A tryptophan on a helix, with a loop lying alongside, marked the binding site on the target, an excisionase-family DNA binding domain-containing protein from Parafrankia.

Target sequence: MPALASSAVASTSGGHTEPLLTLDEVCSELRITRSTFYDWRLKGLAPKCITLPSRKVRVERSELEAWKAALRDAE

Starting antibody Fv: VH: QVQLVQSGAEVKKPGASVKVSCKASGYGFNVGAHHWVRQAPGQGLEWIGKIVLVYDTTHFNQKFEDRATLTVDRSTSTVYMELSSLRSEDTAVYYCAKPSHRYPAYWGQGTTVTVSS VL: DIQMTQSPSSLSASVGDRVTITCRTSGNVGNKLAWYQQKPGKAPKLLIYNANTLADAVPSRFSGSGSGTDYTLTISSLQPEDFATYYCQHRYSLPWTFGGGTKVEIK

The two are predicted to dock like this:
Amino acid sequence: MPALASSAVASTSGGHTEPLLTLDEVCSELRITRSTFYDWRLKGLAPKCITLPSRKVRVERSELEAWKAALRDAE
Amino acid sequence: QVQLVQSGAEVKKPGASVKVSCKASGYGFNVGAHHWVRQAPGQGLEWIGKIVLVYDTTHFNQKFEDRATLTVDRSTSTVYMELSSLRSEDTAVYYCAKPSHRYPAYWGQGTTVTVSS
Amino acid sequence: DIQMTQSPSSLSASVGDRVTITCRTSGNVGNKLAWYQQKPGKAPKLLIYNANTLADAVPSRFSGSGSGTDYTLTISSLQPEDFATYYCQHRYSLPWTFGGGTKVEIK
């Protein structure tokens, strides 16, 4: 349970957004390759993505955590 | 927000089949699971089975295995439960549910299926 | 299949009473047990999961306890909105099964 978010960034947390995760960061955390991630994305199995105007892929932390929860709940 | 919206009430004759739909809202549909539970009038809850979309597998209570089919339309985020060779004792409210913490937690509104001659 | 036996099948109690409902399982379910509340015409509502963990937005007057084959749902101070039928359910093995229900009526 996150209970400490307020002490480190209390004065700025209300206006502060988390950095979007890069594809490399997501793949590293999940211990998969980029190729696997794109294969999952084609099949609709990947976490929800944001595609930037540069065509680079990003993932919100909240979406990655929700995706993990859904997998746990499927077992 | 997780919402599950089921198809409307059905009246069937013995020997027919019924197919109940459950449309899910929310992102990540293809990695989840959906449960089906029924409740006969004045009776308790009975687990029918589940479909696990990430693995494309189904699991059934043995009681229903020969008559129940669970399917999915991924393009509309809709799961279906079909029950064949209907009998009067299949009269019940049929629920779909999505798990949270590994237990059925988000439930559809229920679909009443009435089997009578 | 694991059988789930609830006791009592029904009870009447007054507002403010402490209510205890039991669920006995035919085999050890390893705390993989949930409690649901169901009101007439509505879908079940998850109250307690993993035997003793309160689900989101559930009033703290509800609690769960027990282990092995014996589990208890307690309502510490019964309220008028608690008139409902309560079910236990295990996820230890397939098929998942529910108890027969306990109908709680307000005197």
């Amino acid at each position: 349970m996150p209970a400490l978010a307020s002490s480190a960034v209390a004065s700025t947390s209300g206006g502060h957004t988390e950095p979007l995760l890069t594809l490399d960061e997501v793949c590293s955390e999940l211990r998969i390759t980029r190729s696997t991630f794109y294969d999952w994305r084609l099949k609709g199995l990947a976490p929800k993505c944001i595609t930037l105007p540069s065509r680079k892929v990003r993932v919100e932390r909240s979406e990655l955590e929700a995706w993990k929860a859904a997998l746990r709940d499927a077992e | 927000q997780v919402q599950l919206v089921q198809s409307g009430a059905e009246v069937k004759k013995p020997g027919a089949s019924v197919k109940v739909s459950c449309k899910a809202s929310g992102y990540g549909f293809n990695v989840g699971a959906h449960h089906w539970v029924r409740q006969a009038p004045g009776q308790g809850l009975e687990w029918i089975g589940k479909i696990v979309l990430v693995y494309d597998t189904t699991h059934f209570n043995q009681k229903f295995e020969d008559r129940a089919t669970l399917t999915v339309d991924r393009s509309t985020s809709t799961v279906y439960m079909e029950l064949s060779s209907l009998r009067s004792e299949d009269t019940a409210v049929y629920y779909c549910a999505k798990p949270s913490h590994r237990y059925p937690a988000y439930w559809g509104q229920g679909t009443t299926v009435t089997v009578s001659s | 299949d694991i059988q789930m036996t609830q006791s009592p099948s029904s009870l009447s109690a007054s507002v403010g009473d402490r209510v205890t409902i039991t669920c006995r399982t035919s085999g050890n379910v390893g705390n993989k047990l949930a409690w649901y509340q169901q009101k007439p015409g509505k879908a079940p509502k998850l109250l307690i999961y993993n035997a003793n963990t309160l689900a989101d937005a559930v009033p703290s007057r509800f609690s769960g306890s027990g282990s092995g084959t014996d589990y208890t749902l307690t309502i510490s101070s019964l309220q008028p909105e608690d008139f409902a039928t309560y079910y236990c359910q295990h996820r230890y093995s397939l098929p998942w099964t529910f108890g027969g229900g306990t109908k709680v009526e307000i005197k």

All structures came from modelling, and effects on binding were predicted from those interfaces rather than measured. HC and LC denote the binder's heavy and light chains, each numbered sequentially; residues without a chain label belong to the target.

At the start, HC Val31 lay against that tryptophan, Trp67, and against Leu45 and Leu71. HC Tyr27 met the loop at Pro47 and Lys48, while CDR-H3 reached Arg72 and Asp73.

## Mutant 1

Against the parent (the best design so far), aspartate in place of HC Tyr27, arginine in place of HC Lys50 and tyrosine in place of HC Arg102 were predicted to leave a poorer binder. HC Asp27 gave up Pro47 and Lys48 for hydrogen bonds to Ser62 and the Glu63 backbone, bringing like charges close. Repulsion may have contributed, though HC Tyr102 also lost the hydrogen bond to Arg72.

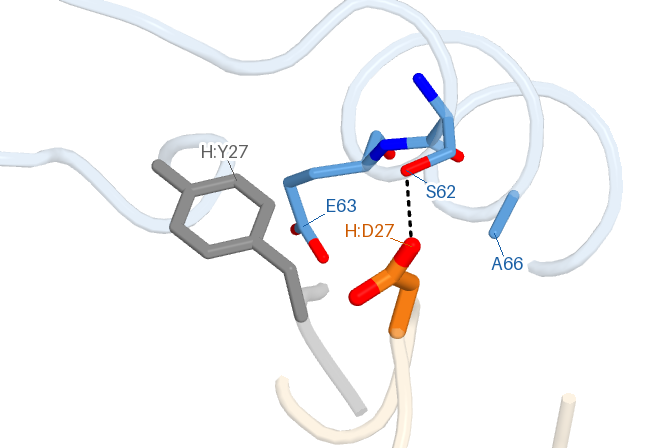
Aspartate in place of HC Tyr27 near Ser62, Glu63 and Ala66, with the old binder laid onto the new pose (old side chain gray, new orange, target blue). In every panel, a dashed line is a polar contact in that particular model; a bond that most other predictions lack is treated as absent in the text.

## Mutant 2

With phenylalanine in place of HC Val31 and arginine in place of both HC Pro99 and HC Ser100, predicted binding was far weaker than the parent's. The valine had touched Leu45, Trp67 and Leu71, and the proline Asp73. The mutant could not be placed reliably, so contacts offered no explanation.

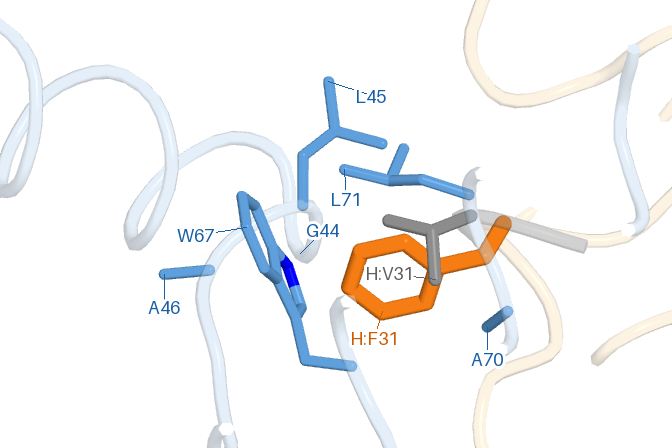
Phenylalanine in place of HC Val31, with Leu45, Trp67 and Leu71.

## Mutant 3

Tyrosine in place of HC Gly28, isoleucine in place of HC Val31 and lysine in place of HC Arg102: a better predicted binder, and the new parent. Where glycine had made no lasting contact, HC Tyr28 rested against Pro47, Lys48, Ala66 and Trp67, hydrogen bonding to Glu63 and to the backbones of Lys48 and Glu63. HC Ile31, a carbon larger than valine, extended the nonpolar contact to Ala70. HC Lys102 traded the hydrogen bond to Arg72 for a salt bridge with Glu75. Any of these could have helped.

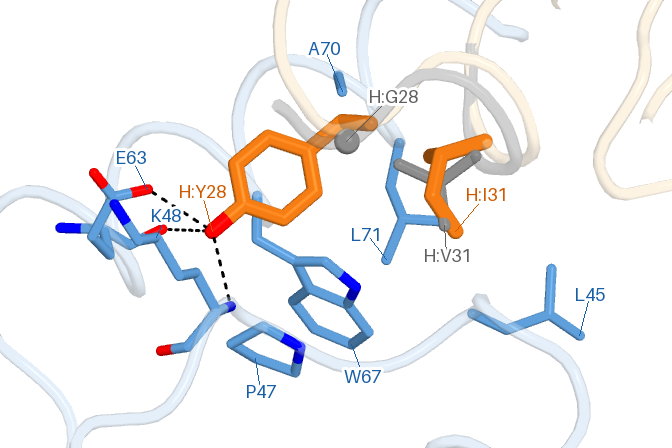
Isoleucine in place of HC Val31 and tyrosine in place of HC Gly28, with Leu45, Lys48, Glu63 and Trp67.

## Mutant 4

Our calculations indicated that glycine in place of HC Tyr28, glutamate in place of HC His101 and arginine in place of HC Lys102 disfavored complex formation relative to the parent. The tyrosine's contacts vanished, while HC Glu101 kept the backbone bond to Asp73. HC Arg102 still paired with Glu75 but sat near the like-charged Arg72, another possible cost.

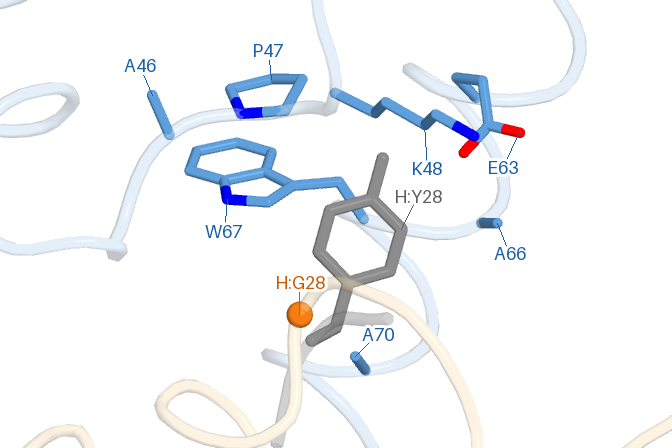
Glycine in place of HC Tyr28, with Pro47, Lys48, Glu63 and Trp67.

## Mutant 5

Given leucine in place of HC Tyr27, tryptophan in place of HC Tyr28 and glutamate in place of HC Ser100, affinity was expected to fall far below the parent's. HC Trp28 preserved the ring packing and reached Ala70, but made none of tyrosine's hydrogen bonds. That loss seemed the likeliest cause, since the other positions had hardly met the target.

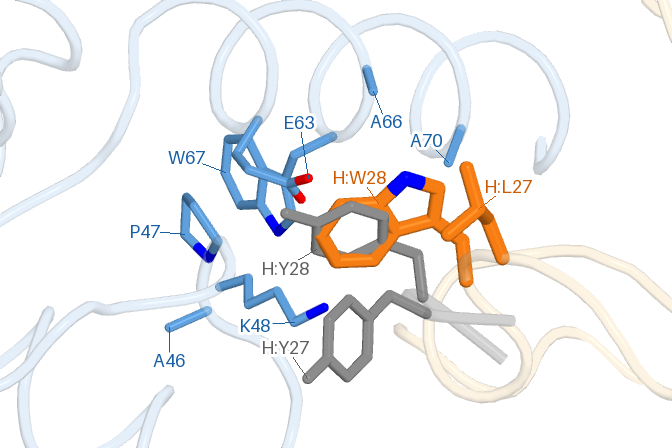
Tryptophan in place of HC Tyr28 and leucine in place of HC Tyr27, with Lys48, Glu63, Trp67 and Ala70.

## Mutant 6

Carrying glutamine in place of HC Tyr28 and tryptophan in place of HC Ile31, the binder was greatly impaired in predicted binding relative to the parent. HC Gln28 retained only the packing against Lys48. HC Trp31 gained the loop residues Ala46 and Pro47 but left Leu71, so both positions surrendered contact with the helix.

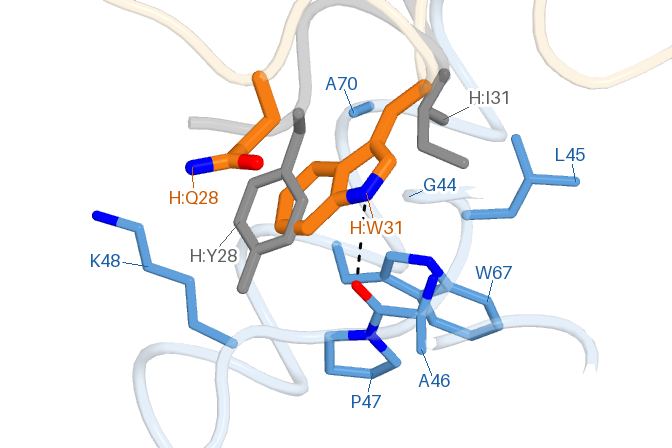
Tryptophan in place of HC Ile31 and glutamine in place of HC Tyr28, with Ala46, Pro47, Lys48 and Trp67.

## Mutant 7

Against the parent, tyrosine in place of HC Ile31 was predicted to leave a far poorer binder. The ring kept Leu45 and Trp67 and hydrogen bonded to the Ala46 backbone, but lost Ala70 and Leu71. This lone mutation suggested that an aliphatic fit against the helix was worth more than an added hydrogen bond.

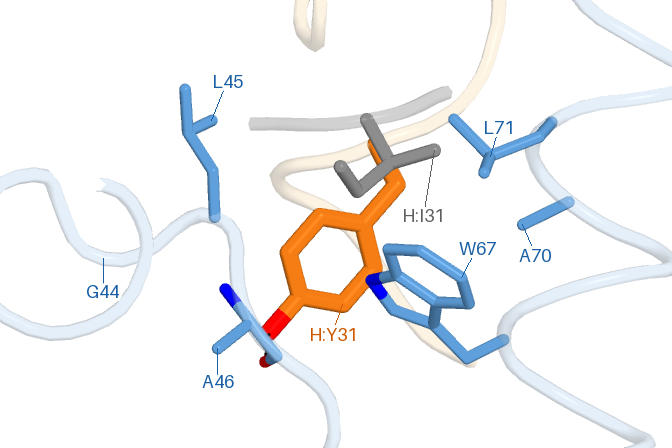
Tyrosine in place of HC Ile31, with Leu45, Ala46, Trp67 and Leu71.

## Mutant 8

With aspartate in place of HC Tyr28, modelled binding was weaker than the parent's. The short carboxylate merely brushed Gly44, Ala46 and Trp67. It could neither pack like a ring nor donate a hydrogen bond to Glu63, which probably explained the loss.

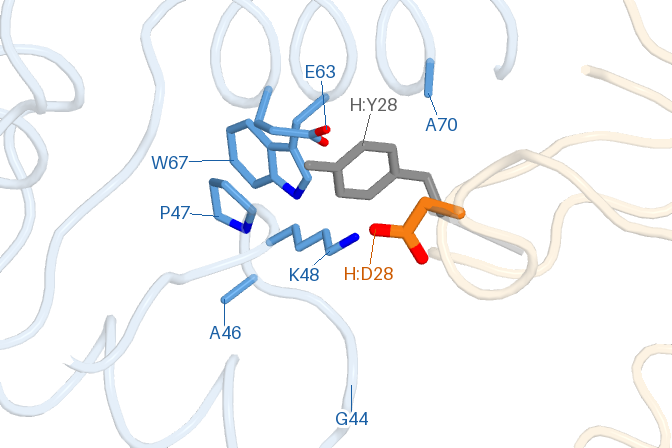
Aspartate in place of HC Tyr28, with Gly44, Ala46, Glu63 and Trp67.

## Mutant 9

Lysine in place of HC Asn30 and serine in place of HC Gly32: a better binder by prediction, and both were carried forward. HC Lys30 settled against Gly44, which asparagine had only grazed, and HC Ser32 came into light contact with Ala70 and Ala74. HC Tyr28 lost its bond to the Glu63 backbone. These small shifts did not clearly explain the gain.

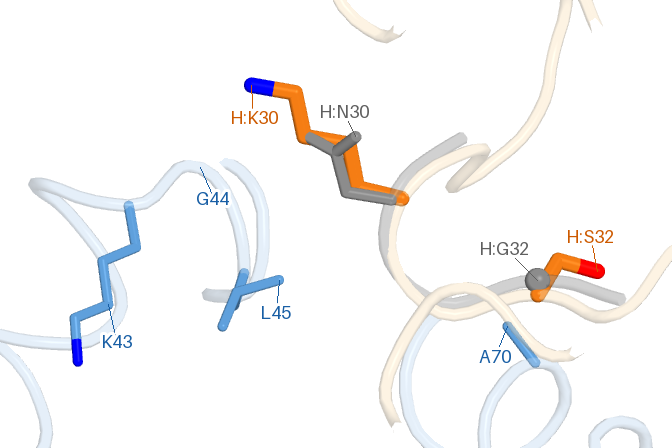
Lysine in place of HC Asn30 and serine in place of HC Gly32, with Lys43, Gly44, Leu45 and Ala70.

## Mutant 10

Our calculations indicated that lysine in place of HC Tyr28 and tyrosine in place of HC Lys30 strongly disfavored the complex relative to the new parent. HC Lys28 formed a salt bridge with Glu63 but abandoned Pro47, Lys48 and Trp67, while HC Tyr30 only skimmed Gly44 and Leu45. Charge pairing apparently could not repay those losses.

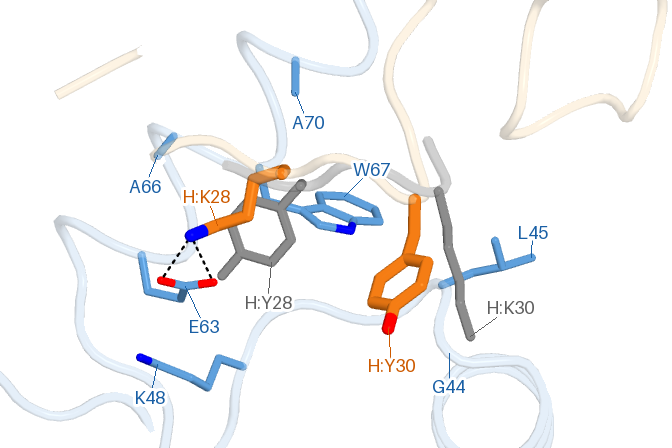
Lysine in place of HC Tyr28 and tyrosine in place of HC Lys30, with Gly44, Glu63 and Trp67.

## Mutant 11

Given threonine in place of HC Ile31, affinity was expected to drop sharply from the parent's. Threonine kept Leu45 and Leu71 but lost Trp67 and Ala70, and HC Val52 came away from Ala74. Though branched like isoleucine, it was probably too short and polar for this hydrophobic patch.

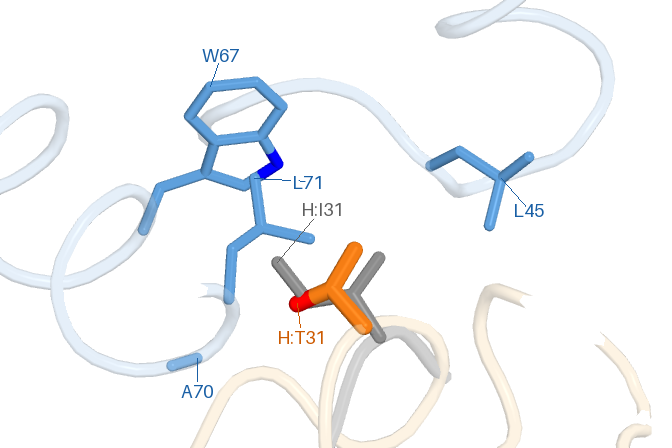
Threonine in place of HC Ile31, with Leu45, Trp67, Ala70 and Leu71.

## Mutant 12

Carrying tyrosine in place of HC Ile31, leucine in place of HC Lys50 and phenylalanine in place of HC Lys102, the binder was severely impaired in computed binding relative to the parent. Both lysines had made polar contacts with Glu75. No dependable structure emerged to show new contacts, though the tyrosine had already been costly alone.

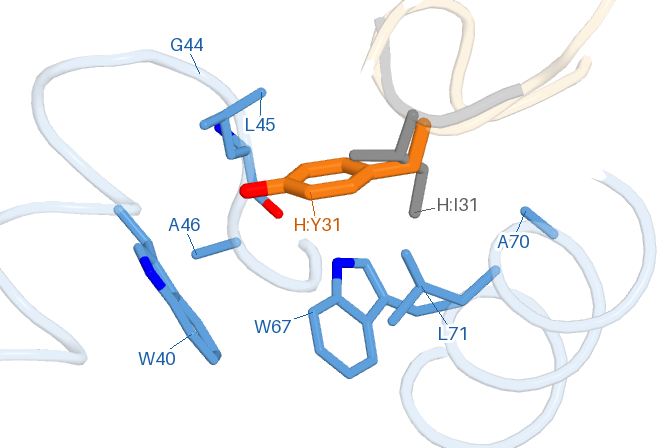
Tyrosine in place of HC Ile31 near Leu45, Trp67 and Leu71, with the mutant laid onto the parent's pose.

## Mutant 13

Against the parent, leucine in place of HC Pro99 was predicted to give a better binder, which became the next parent. Both side chains lay against Asp73, and HC His101 lost its backbone bond to that residue, so contacts did not explain the gain. Removing proline's constraint may have let CDR-H3 settle differently.

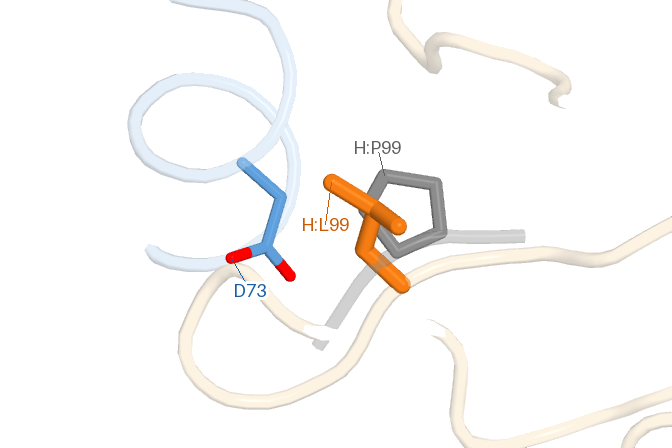
Leucine in place of HC Pro99, with Asp73.

## Mutant 14

With asparagine in place of both HC Tyr28 and HC Leu99, and glutamine in place of HC Lys102, predicted binding was much weaker than the parent's. Amides replaced the ring against Trp67 and the side chains against Asp73 and Arg72. The mutant's placement was too uncertain to identify a cause.

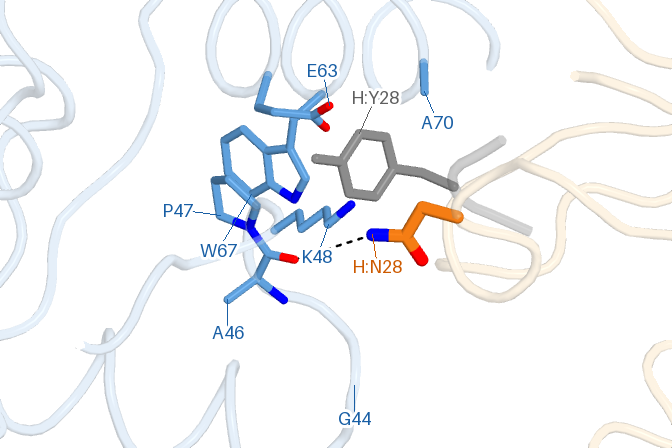
Asparagine in place of HC Tyr28, with Pro47, Lys48, Glu63 and Trp67.

## Mutant 15

Phenylalanine in place of HC Tyr28, valine in place of HC Ala33 and tryptophan in place of HC Tyr55: a far worse predicted binder than the parent. HC Phe28 kept Pro47, Ala66 and Trp67 but lost the hydrogen bonds to Lys48 and Glu63. The other mutated positions met Ala74 as before, casting suspicion on the missing hydroxyl, although HC Val54 also parted from Leu71.

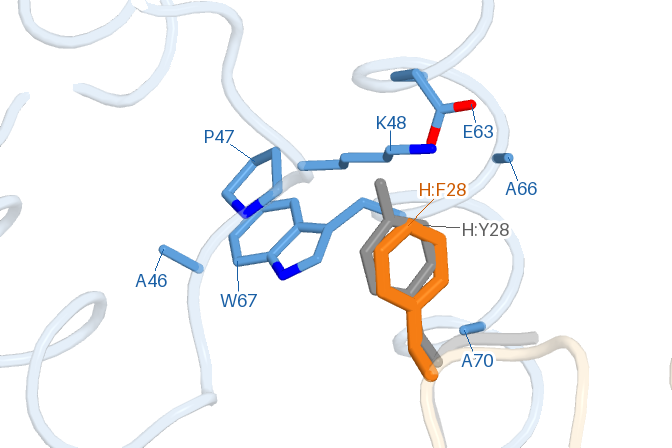
Phenylalanine in place of HC Tyr28, with Pro47, Lys48, Glu63 and Trp67.

## Mutant 16

Our calculations indicated that histidine in place of HC Tyr28, valine in place of HC Ile31 and proline in place of HC Leu99 strongly disfavored binding relative to the parent. HC His28 still bonded to Glu63 but missed Pro47 and Lys48, while HC Val31 lost Trp67 and Ala70. The proline reversed an earlier gain, so all three may have contributed.

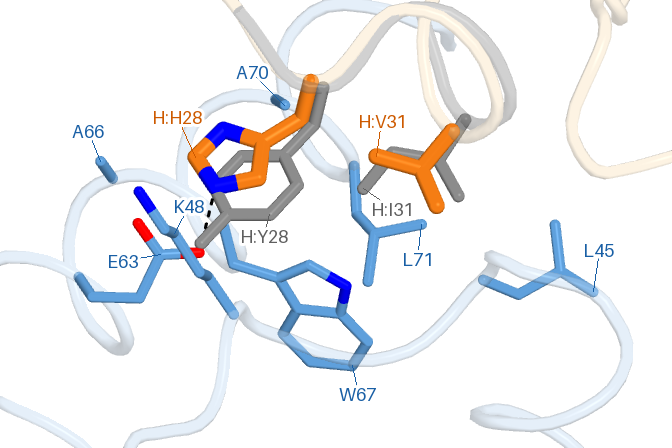
Histidine in place of HC Tyr28 and valine in place of HC Ile31, with Leu45, Glu63, Trp67 and Leu71.

## What the predictions favored

Mutant 13 was best overall, with far better predicted binding than the start. It had acquired HC Tyr28, HC Lys30, HC Ile31, HC Ser32, HC Leu99 and HC Lys102; the LC was unchanged.

Final design: VH: QVQLVQSGAEVKKPGASVKVSCKASGYYFKISAHHWVRQAPGQGLEWIGKIVLVYDTTHFNQKFEDRATLTVDRSTSTVYMELSSLRSEDTAVYYCAKLSHKYPAYWGQGTTVTVSS VL: DIQMTQSPSSLSASVGDRVTITCRTSGNVGNKLAWYQQKPGKAPKLLIYNANTLADAVPSRFSGSGSGTDYTLTISSLQPEDFATYYCQHRYSLPWTFGGGTKVEIK

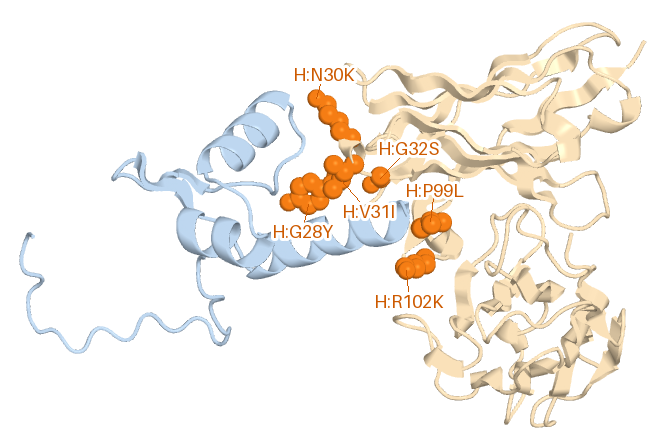
The final complex, target pale blue and binder pale orange, with side chains differing from the start as orange spheres.

The predictions favored CDR-H1 side chains that spanned the target's loop and helix at Trp67. HC position 28 called for tyrosine, combining ring packing with hydrogen bonds to Glu63 and the Lys48 backbone. HC position 31 called for a medium aliphatic side chain, with isoleucine reaching Leu45, Trp67, Ala70 and Leu71.

Around them, small nonpolar residues (HC Ala33, HC Val52 and HC Val54) covered Ala74 and Leu71, and leucine was preferred to proline at HC position 99, beside Asp73. HC Lys30 against Gly44, HC Ser32, and HC Lys102 against Arg72 were favored only as parts of combined mutations. The predictions argued against aromatic or small polar residues at HC position 31, and against sacrificing either the ring packing or the hydrogen bonds at HC position 28.